Researcher: The binder covers a mostly helical surface on a domain of a mycobacterial elongation factor SelB, where a tryptophan and small nonpolar residues lie among charged side chains. We start from a 92-residue helical minibinder.

Target: MPQRLERHARRDVVLARPLPARVDKAVRAIEEWLAAEPFRAPEAAELADLKLGPRELAAAVRAGRLARIADGVVLGPDAFDRAADVLAKLPQPFTVSEARRALGTTRRVAVPLLERLDDRRVTRRAGDGTRTMV

Starting binder: MIDEIIEGFKKELEEIYKELLEKYRKMPNFEAADIQIDLHVAAMGALPKEIKKYKKEHGPDSLSDDDFNEIKDEFRKEFRKKFRELVKELFR

How does it sit there?

Modeller: All structures and outcomes here are predictions of the interface, with no experiment behind them. The binder's second helix runs across target K25, A29, W33 and L50, while its third faces target R40, E46 and D49. Each variant is compared with the reference, the best design so far.

Researcher: What happens with M44I?

Modeller: It ranks about level with the reference and is not kept. Methionine, in the second helix, lies against target A29 and W33. The isoleucine variant has no reliable placement, so I cannot say whether its branched side chain fills the same space.

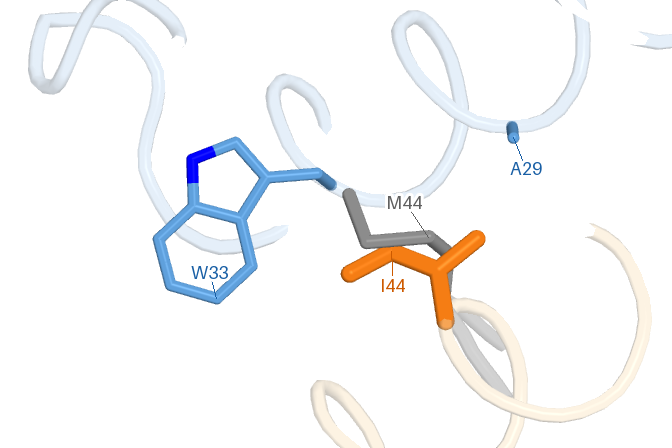
M44I near target A29 and W33, with the old side chain gray, the new one orange and target residues blue. Each close-up shows one of several predicted models, with close polar atoms joined by dashes; the text goes by what most predictions agree on, which may be fewer bonds.

Researcher: And D65E?

Modeller: The modelled interface deteriorates. This third-helix aspartate forms salt bridges with target R40 and R100. Glutamate keeps the charge but is one carbon longer, which may suit the site less well. The variant's position is too uncertain to confirm that.

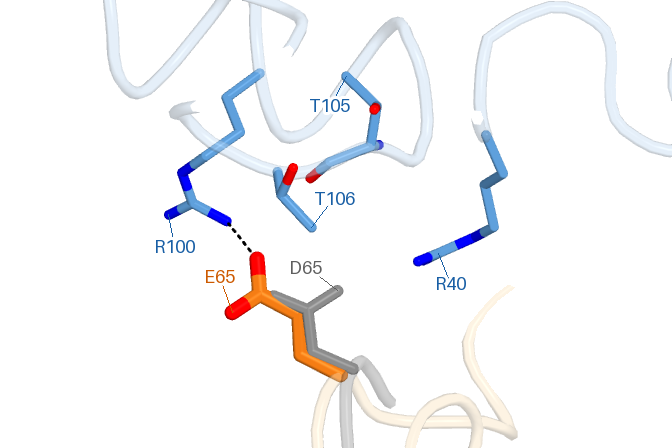
D65E with target R40, R100, T105 and T106.

Researcher: What does P48A do?

Modeller: It comes out ahead in the prediction and becomes the reference. Proline rests against target W33 and A36, whereas alanine only grazes E32 and A36, so added contact here does not explain the gain. Proline cannot donate a backbone hydrogen bond, and replacing it probably lets the second helix form more regularly.

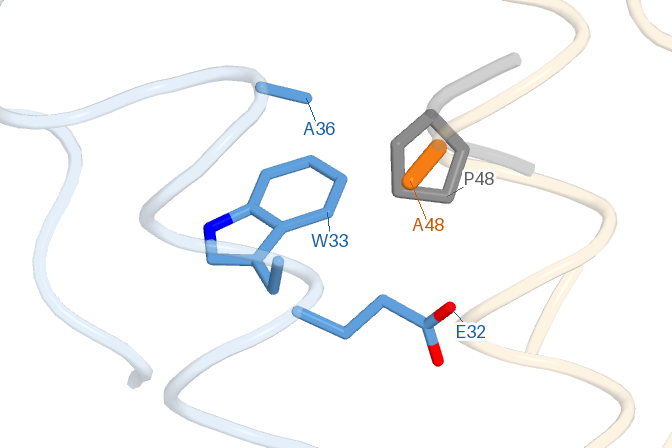
P48A with target E32, W33 and A36.

Researcher: How does D34G/G45A/F68V fare?

Modeller: This variant ranks lower. In the second helix, glycine 34 gives up a salt bridge to target R22, and position 45 skims target E32 as before. In the third, phenylalanine 68 touches target E37 and R40, but the smaller valine reaches only R40. Binder L47 also leaves target W33. New contacts with target E32 and A36 apparently do not compensate, though no single edit can be blamed.

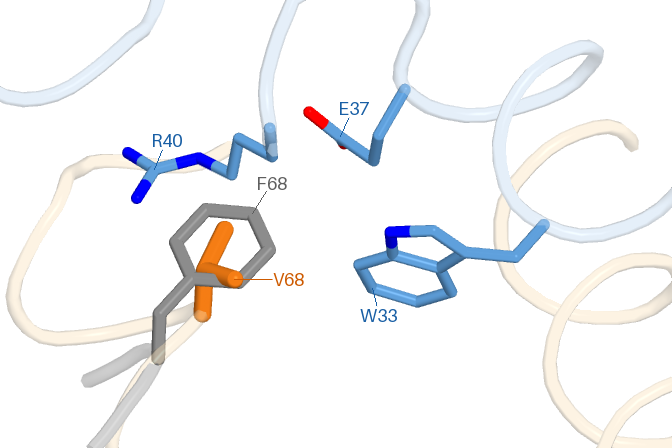
F68V with target W33, E37 and R40.

Researcher: What about H40M?

Modeller: The modelled interface improves greatly, and the edit is carried forward. Histidine, in the second helix, contacts target D49 and L50. Methionine keeps both and extends to E46, while binder M44 gains target I30. A flexible nonpolar chain probably fits better against the leucine and the carbon portions of those acidic side chains.

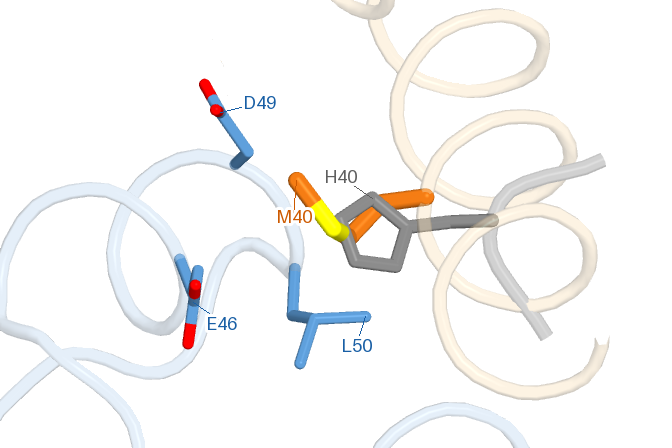
H40M with target E46, D49 and L50.

Researcher: And A48G?

Modeller: It falls behind in the prediction. In the current reference, the alanine sits against target W33. Glycine makes only faint contact with W33 and A36, and binder M40 loses target E46. Removing the methyl group likely costs both packing and helix stability.

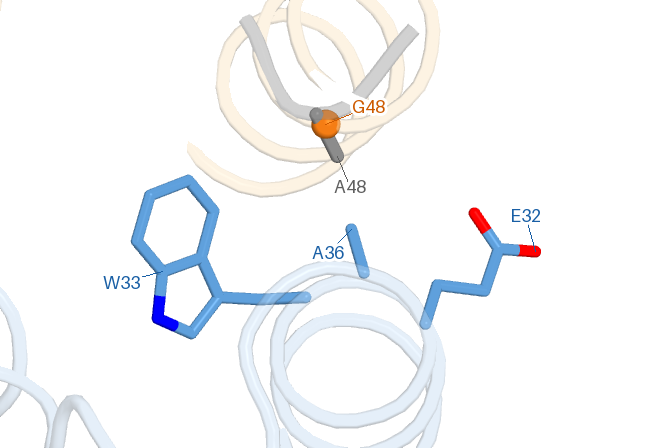
A48G with target E32, W33 and A36.

Researcher: What comes of D61N?

Modeller: The ranking is essentially unchanged, so the reference stays. Neither residue in this binder loop holds a lasting contact with the target, which is probably why removing the charge matters little.

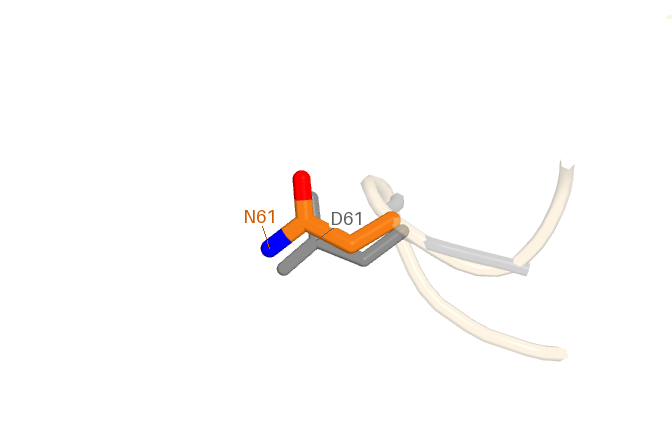
D61N, with no target residue near enough to be drawn.

Researcher: How about F68Y?

Modeller: It comes out about even and is not adopted. Tyrosine keeps the ring against target E37 and R40 and adds a hydrogen bond to E37. That bond may do little more than replace the ones these polar groups would make with water.

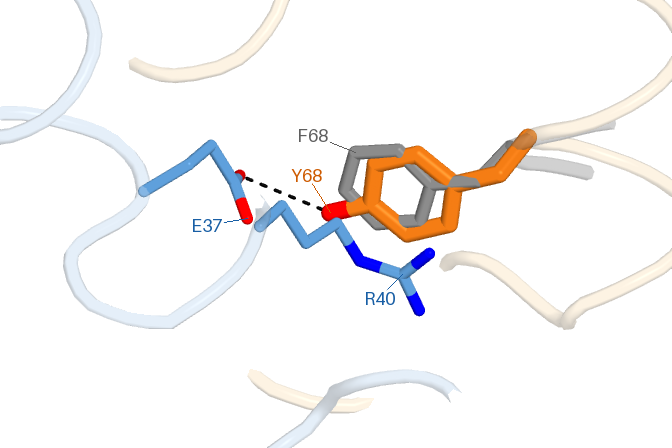
F68Y with target E37 and R40.

Researcher: And L47I?

Modeller: The modelled interface holds about steady, and leucine stays. It lies against target W33 from the second helix, while isoleucine only brushes that ring. A slightly looser contact from a residue of the same size seems tolerable.

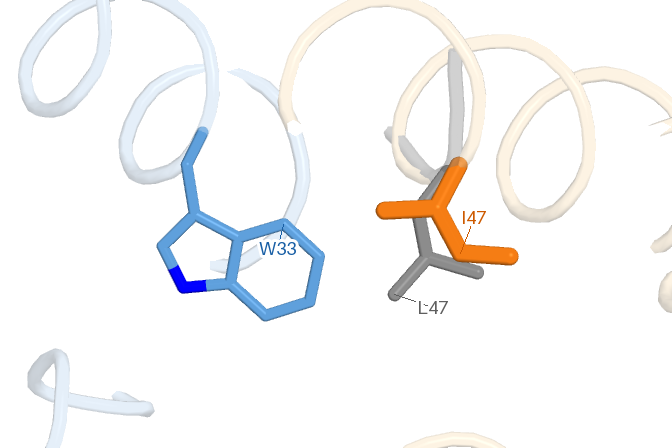
L47I with target W33.

Researcher: What does M44F/K55Y/F68N do?

Modeller: It ranks far lower. Methionine 44 touches target A29, I30, W33 and L50; phenylalanine keeps A29 and L50 but trades I30 and W33 for E46. At position 55, in the second helix, tyrosine replaces the salt bridge to target E37 with a hydrogen bond and packing. Asparagine 68 retains only target R40.

Binder M40 also loses target E46, and binder D65 its bridge to R40, although binder R76 gains one to D49. A rigid ring may fit poorly where methionine bends, but these edits cannot be separated.

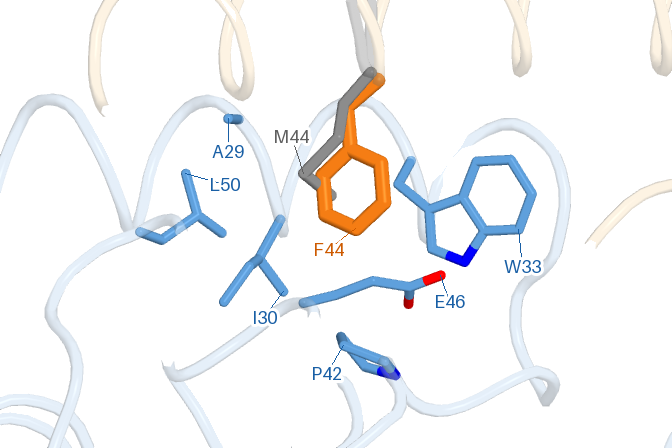
M44F with target A29, I30, W33, E46 and L50.

Researcher: What about F79I?

Modeller: There is no real change in rank, and it is set aside. The third-helix phenylalanine leans on target D49, and isoleucine makes no steady contact. Binder E31, in a loop, gains a salt bridge to target R22. Either the ring contributes little or that bridge offsets its loss.

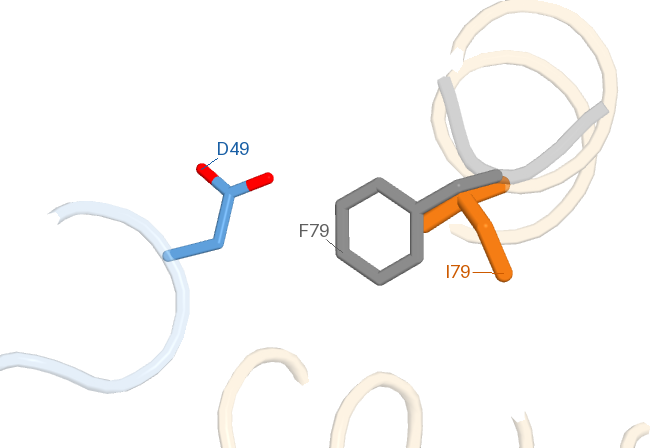
F79I with target D49.

Researcher: And A33Y/D65M/F79W?

Modeller: The modelled interface deteriorates. Alanine 33, in the second helix, is only just in reach of target R22 and K51; tyrosine lies against R22 and hydrogen-bonds to it. Tryptophan 79 keeps the contact with target D49. Methionine 65 swaps the bridges to target R40 and R100 for glancing contact with them and T105.

Binder Q36 also loses its hold on target K51 and bonds to the backbone of D49 instead, while binder R80 gains a bridge to D49. A nonpolar residue between arginines is a plausible cost, though it is not isolated here.

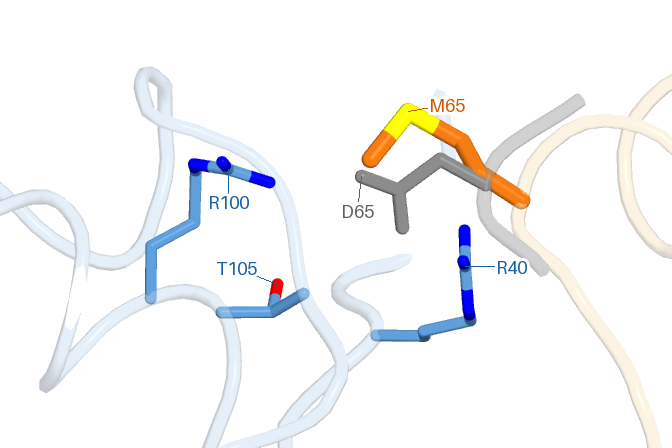
D65M with target R40, R100 and T105.

Researcher: How does M40I/L47M/K55G compare?

Modeller: It comes out far behind in the prediction. Isoleucine 40 keeps target D49 and L50 but falls short of E46. Methionine 47 scarcely meets target W33, and glycine 55 loses the salt bridge to E37. Binder Q36 no longer rests against target D49 either. Contacts thin out along the second helix, which glycine may also destabilize, so the cost could be shared.

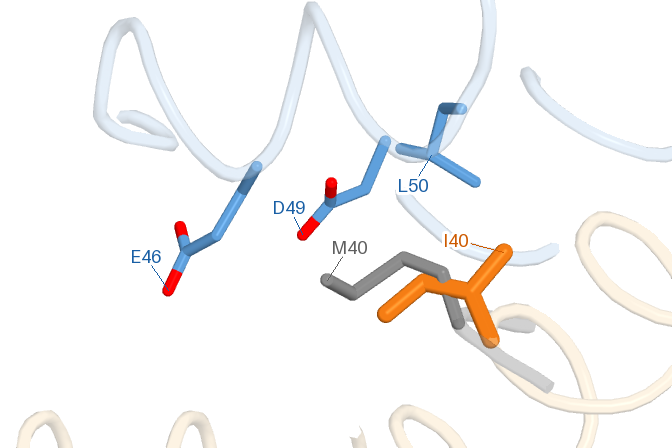
M40I with target E46, D49 and L50.

Researcher: What happens with M44Q/A48V/F75L?

Modeller: This one ranks much lower. In the reference, M44 sits among nonpolar target residues, A48 meets target W33, and F75, in the third helix, lies against target E46. The variant cannot be placed with confidence, so its contacts are unknown. A polar amide at 44 and a branched residue at 48 could both be unfavorable, but that is conjecture.

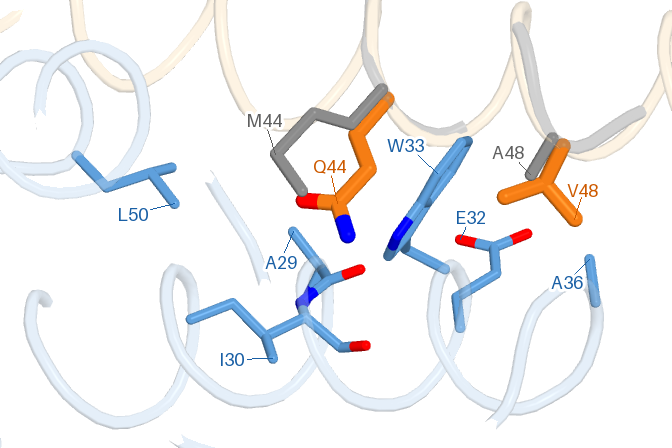
M44Q and A48V, with the variant laid onto the earlier design's pose, near target A29, I30, W33, A36 and L50.

Researcher: And K72R?

Modeller: It ranks much the same and is not retained. The third-helix lysine forms a salt bridge with target E46, while arginine pairs with and rests against E43. Exchanging one acidic partner for another appears to be an even trade.

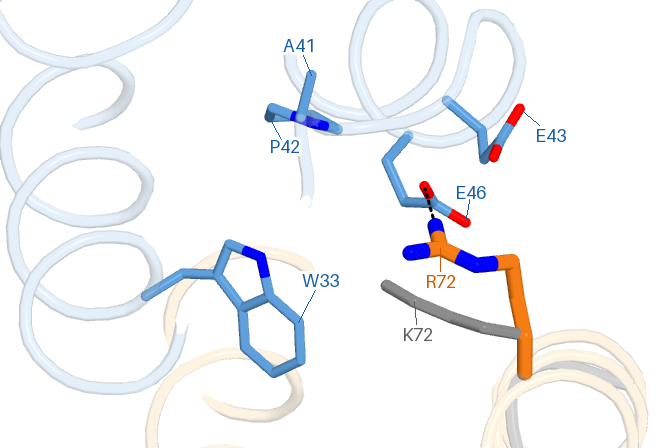
K72R with target W33, E43 and E46.

Researcher: What about L47F?

Modeller: The prediction puts it behind. Phenylalanine contacts target W33 just as leucine does, but binder M40 loses target E46. The larger ring may disturb how the helix sits without gaining a new partner.

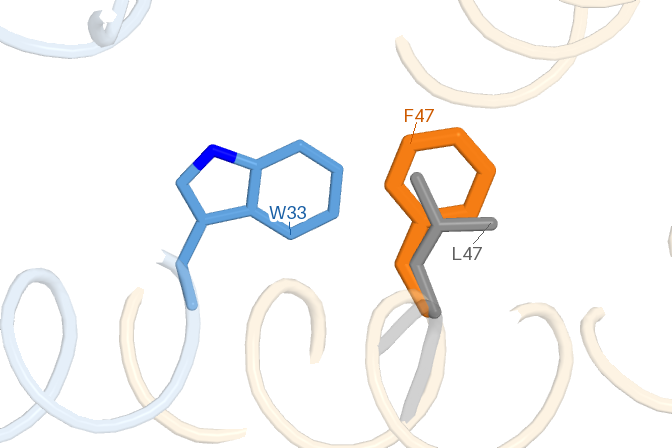
L47F with target W33.

Researcher: How does V41Y fare?

Modeller: The modelled interface deteriorates sharply. Valine, in the second helix, fits against target K25 and A29. Tyrosine finds no stable contact, and the binder shifts position, with its Q36 losing target D49 and its M40 losing E46. The likely reason is that this spot has no room for a large ring.

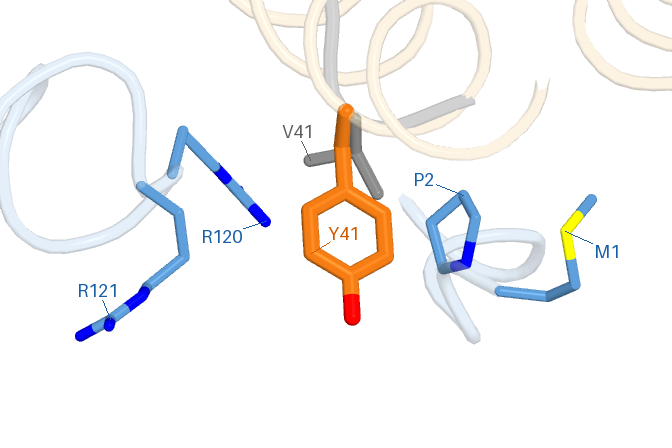
V41Y, with the old binder laid onto the new pose, and target M1, P2, R120 and R121.

Researcher: And G45H/A48M/F75L?

Modeller: It comes out roughly level, leaving the reference in place. Histidine 45 grazes target E32, as glycine does. Methionine 48 keeps target W33 and adds E32, while leucine 75 loses E46. Elsewhere, binder E31 bridges to target R22, binder Q36 rearranges its contacts with D49 and K51, and binder M44 loses I30. Gains and losses may cancel, but position 48 can evidently hold a longer side chain in this combination.

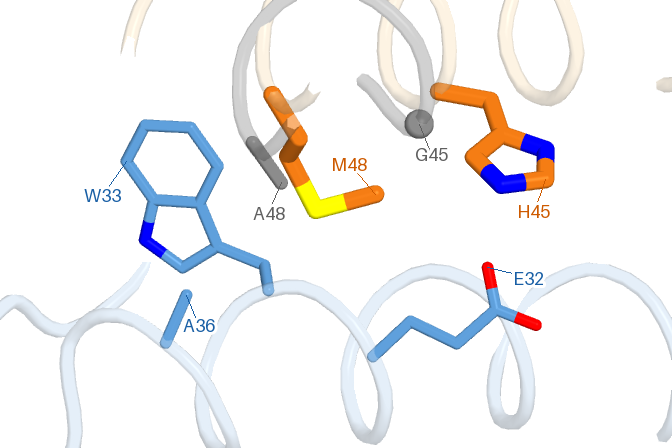
A48M and G45H with target E32, W33 and A36.

Researcher: What does K52Q/D65N/K72M do?

Modeller: It ranks higher and becomes the reference. Lysine 52, in the second helix, has no steady partner, whereas glutamine lies against target A36. Asparagine 65 replaces the arginine salt bridges with hydrogen bonds to target R40 and the backbone of T105. Methionine 72 meets target E46 through packing instead of charge.

Binder E31 and R80 also gain bridges to target R22 and D49, respectively. Neutral side chains may cost less to remove from water at these sites, but the credit belongs to the three edits together.

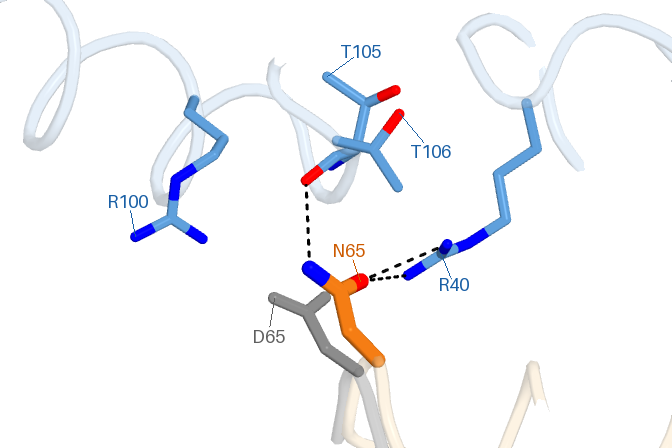
D65N with target R40, R100, T105 and T106.

Researcher: Which design is best overall?

Modeller: That last variant, which carries H40M/P48A/K52Q/D65N/K72M. It ranks far higher than the start, and its interface is predicted with confidence.

Final binder: MIDEIIEGFKKELEEIYKELLEKYRKMPNFEAADIQIDLMVAAMGALAKEIQKYKKEHGPDSLSNDDFNEIMDEFRKEFRKKFRELVKELFR

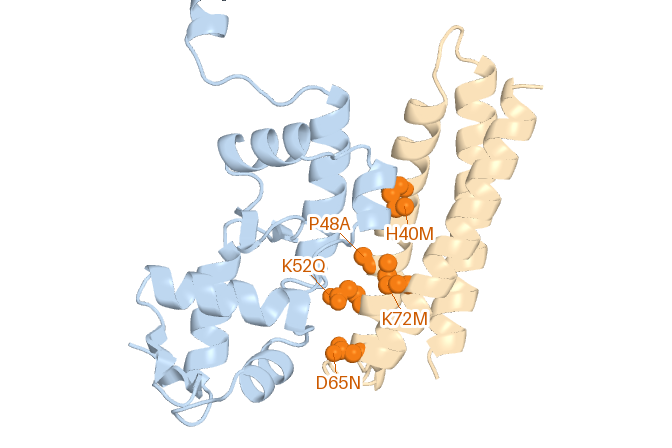
The whole final complex, with the target pale blue, the binder pale orange and side chains that differ from the start as orange spheres.

Researcher: So what does this target want from a binder?

Modeller: The predictions favor a regular second helix with well-fitted nonpolar side chains. Binder position 40 does best with methionine, reaching target E46, D49 and L50, and position 41 suits a compact valine against K25 and A29. Methionine 44 spans target A29, W33 and L50, while leucine 47, alanine 48 and isoleucine 51 gather around W33.

Around that core, the best design pairs binder E31 and D34 with target R22, D38 with K25, K55 with E37, R76 with E43 and E46, and R80 with D49. Binder Q36 hydrogen-bonds to target D49 and K51. Position 68 accepts phenylalanine or tyrosine, and position 65 appears to prefer a short polar residue. Charge is not required everywhere, since glutamine 52, asparagine 65 and methionine 72 are favored as a set.

The predictions argue against tyrosine at 41, phenylalanine at 47, proline or glycine at 48, and glutamate at 65. Shrinking the ring at 68 or removing lysine 55 also looks risky, though that evidence comes only from combined edits.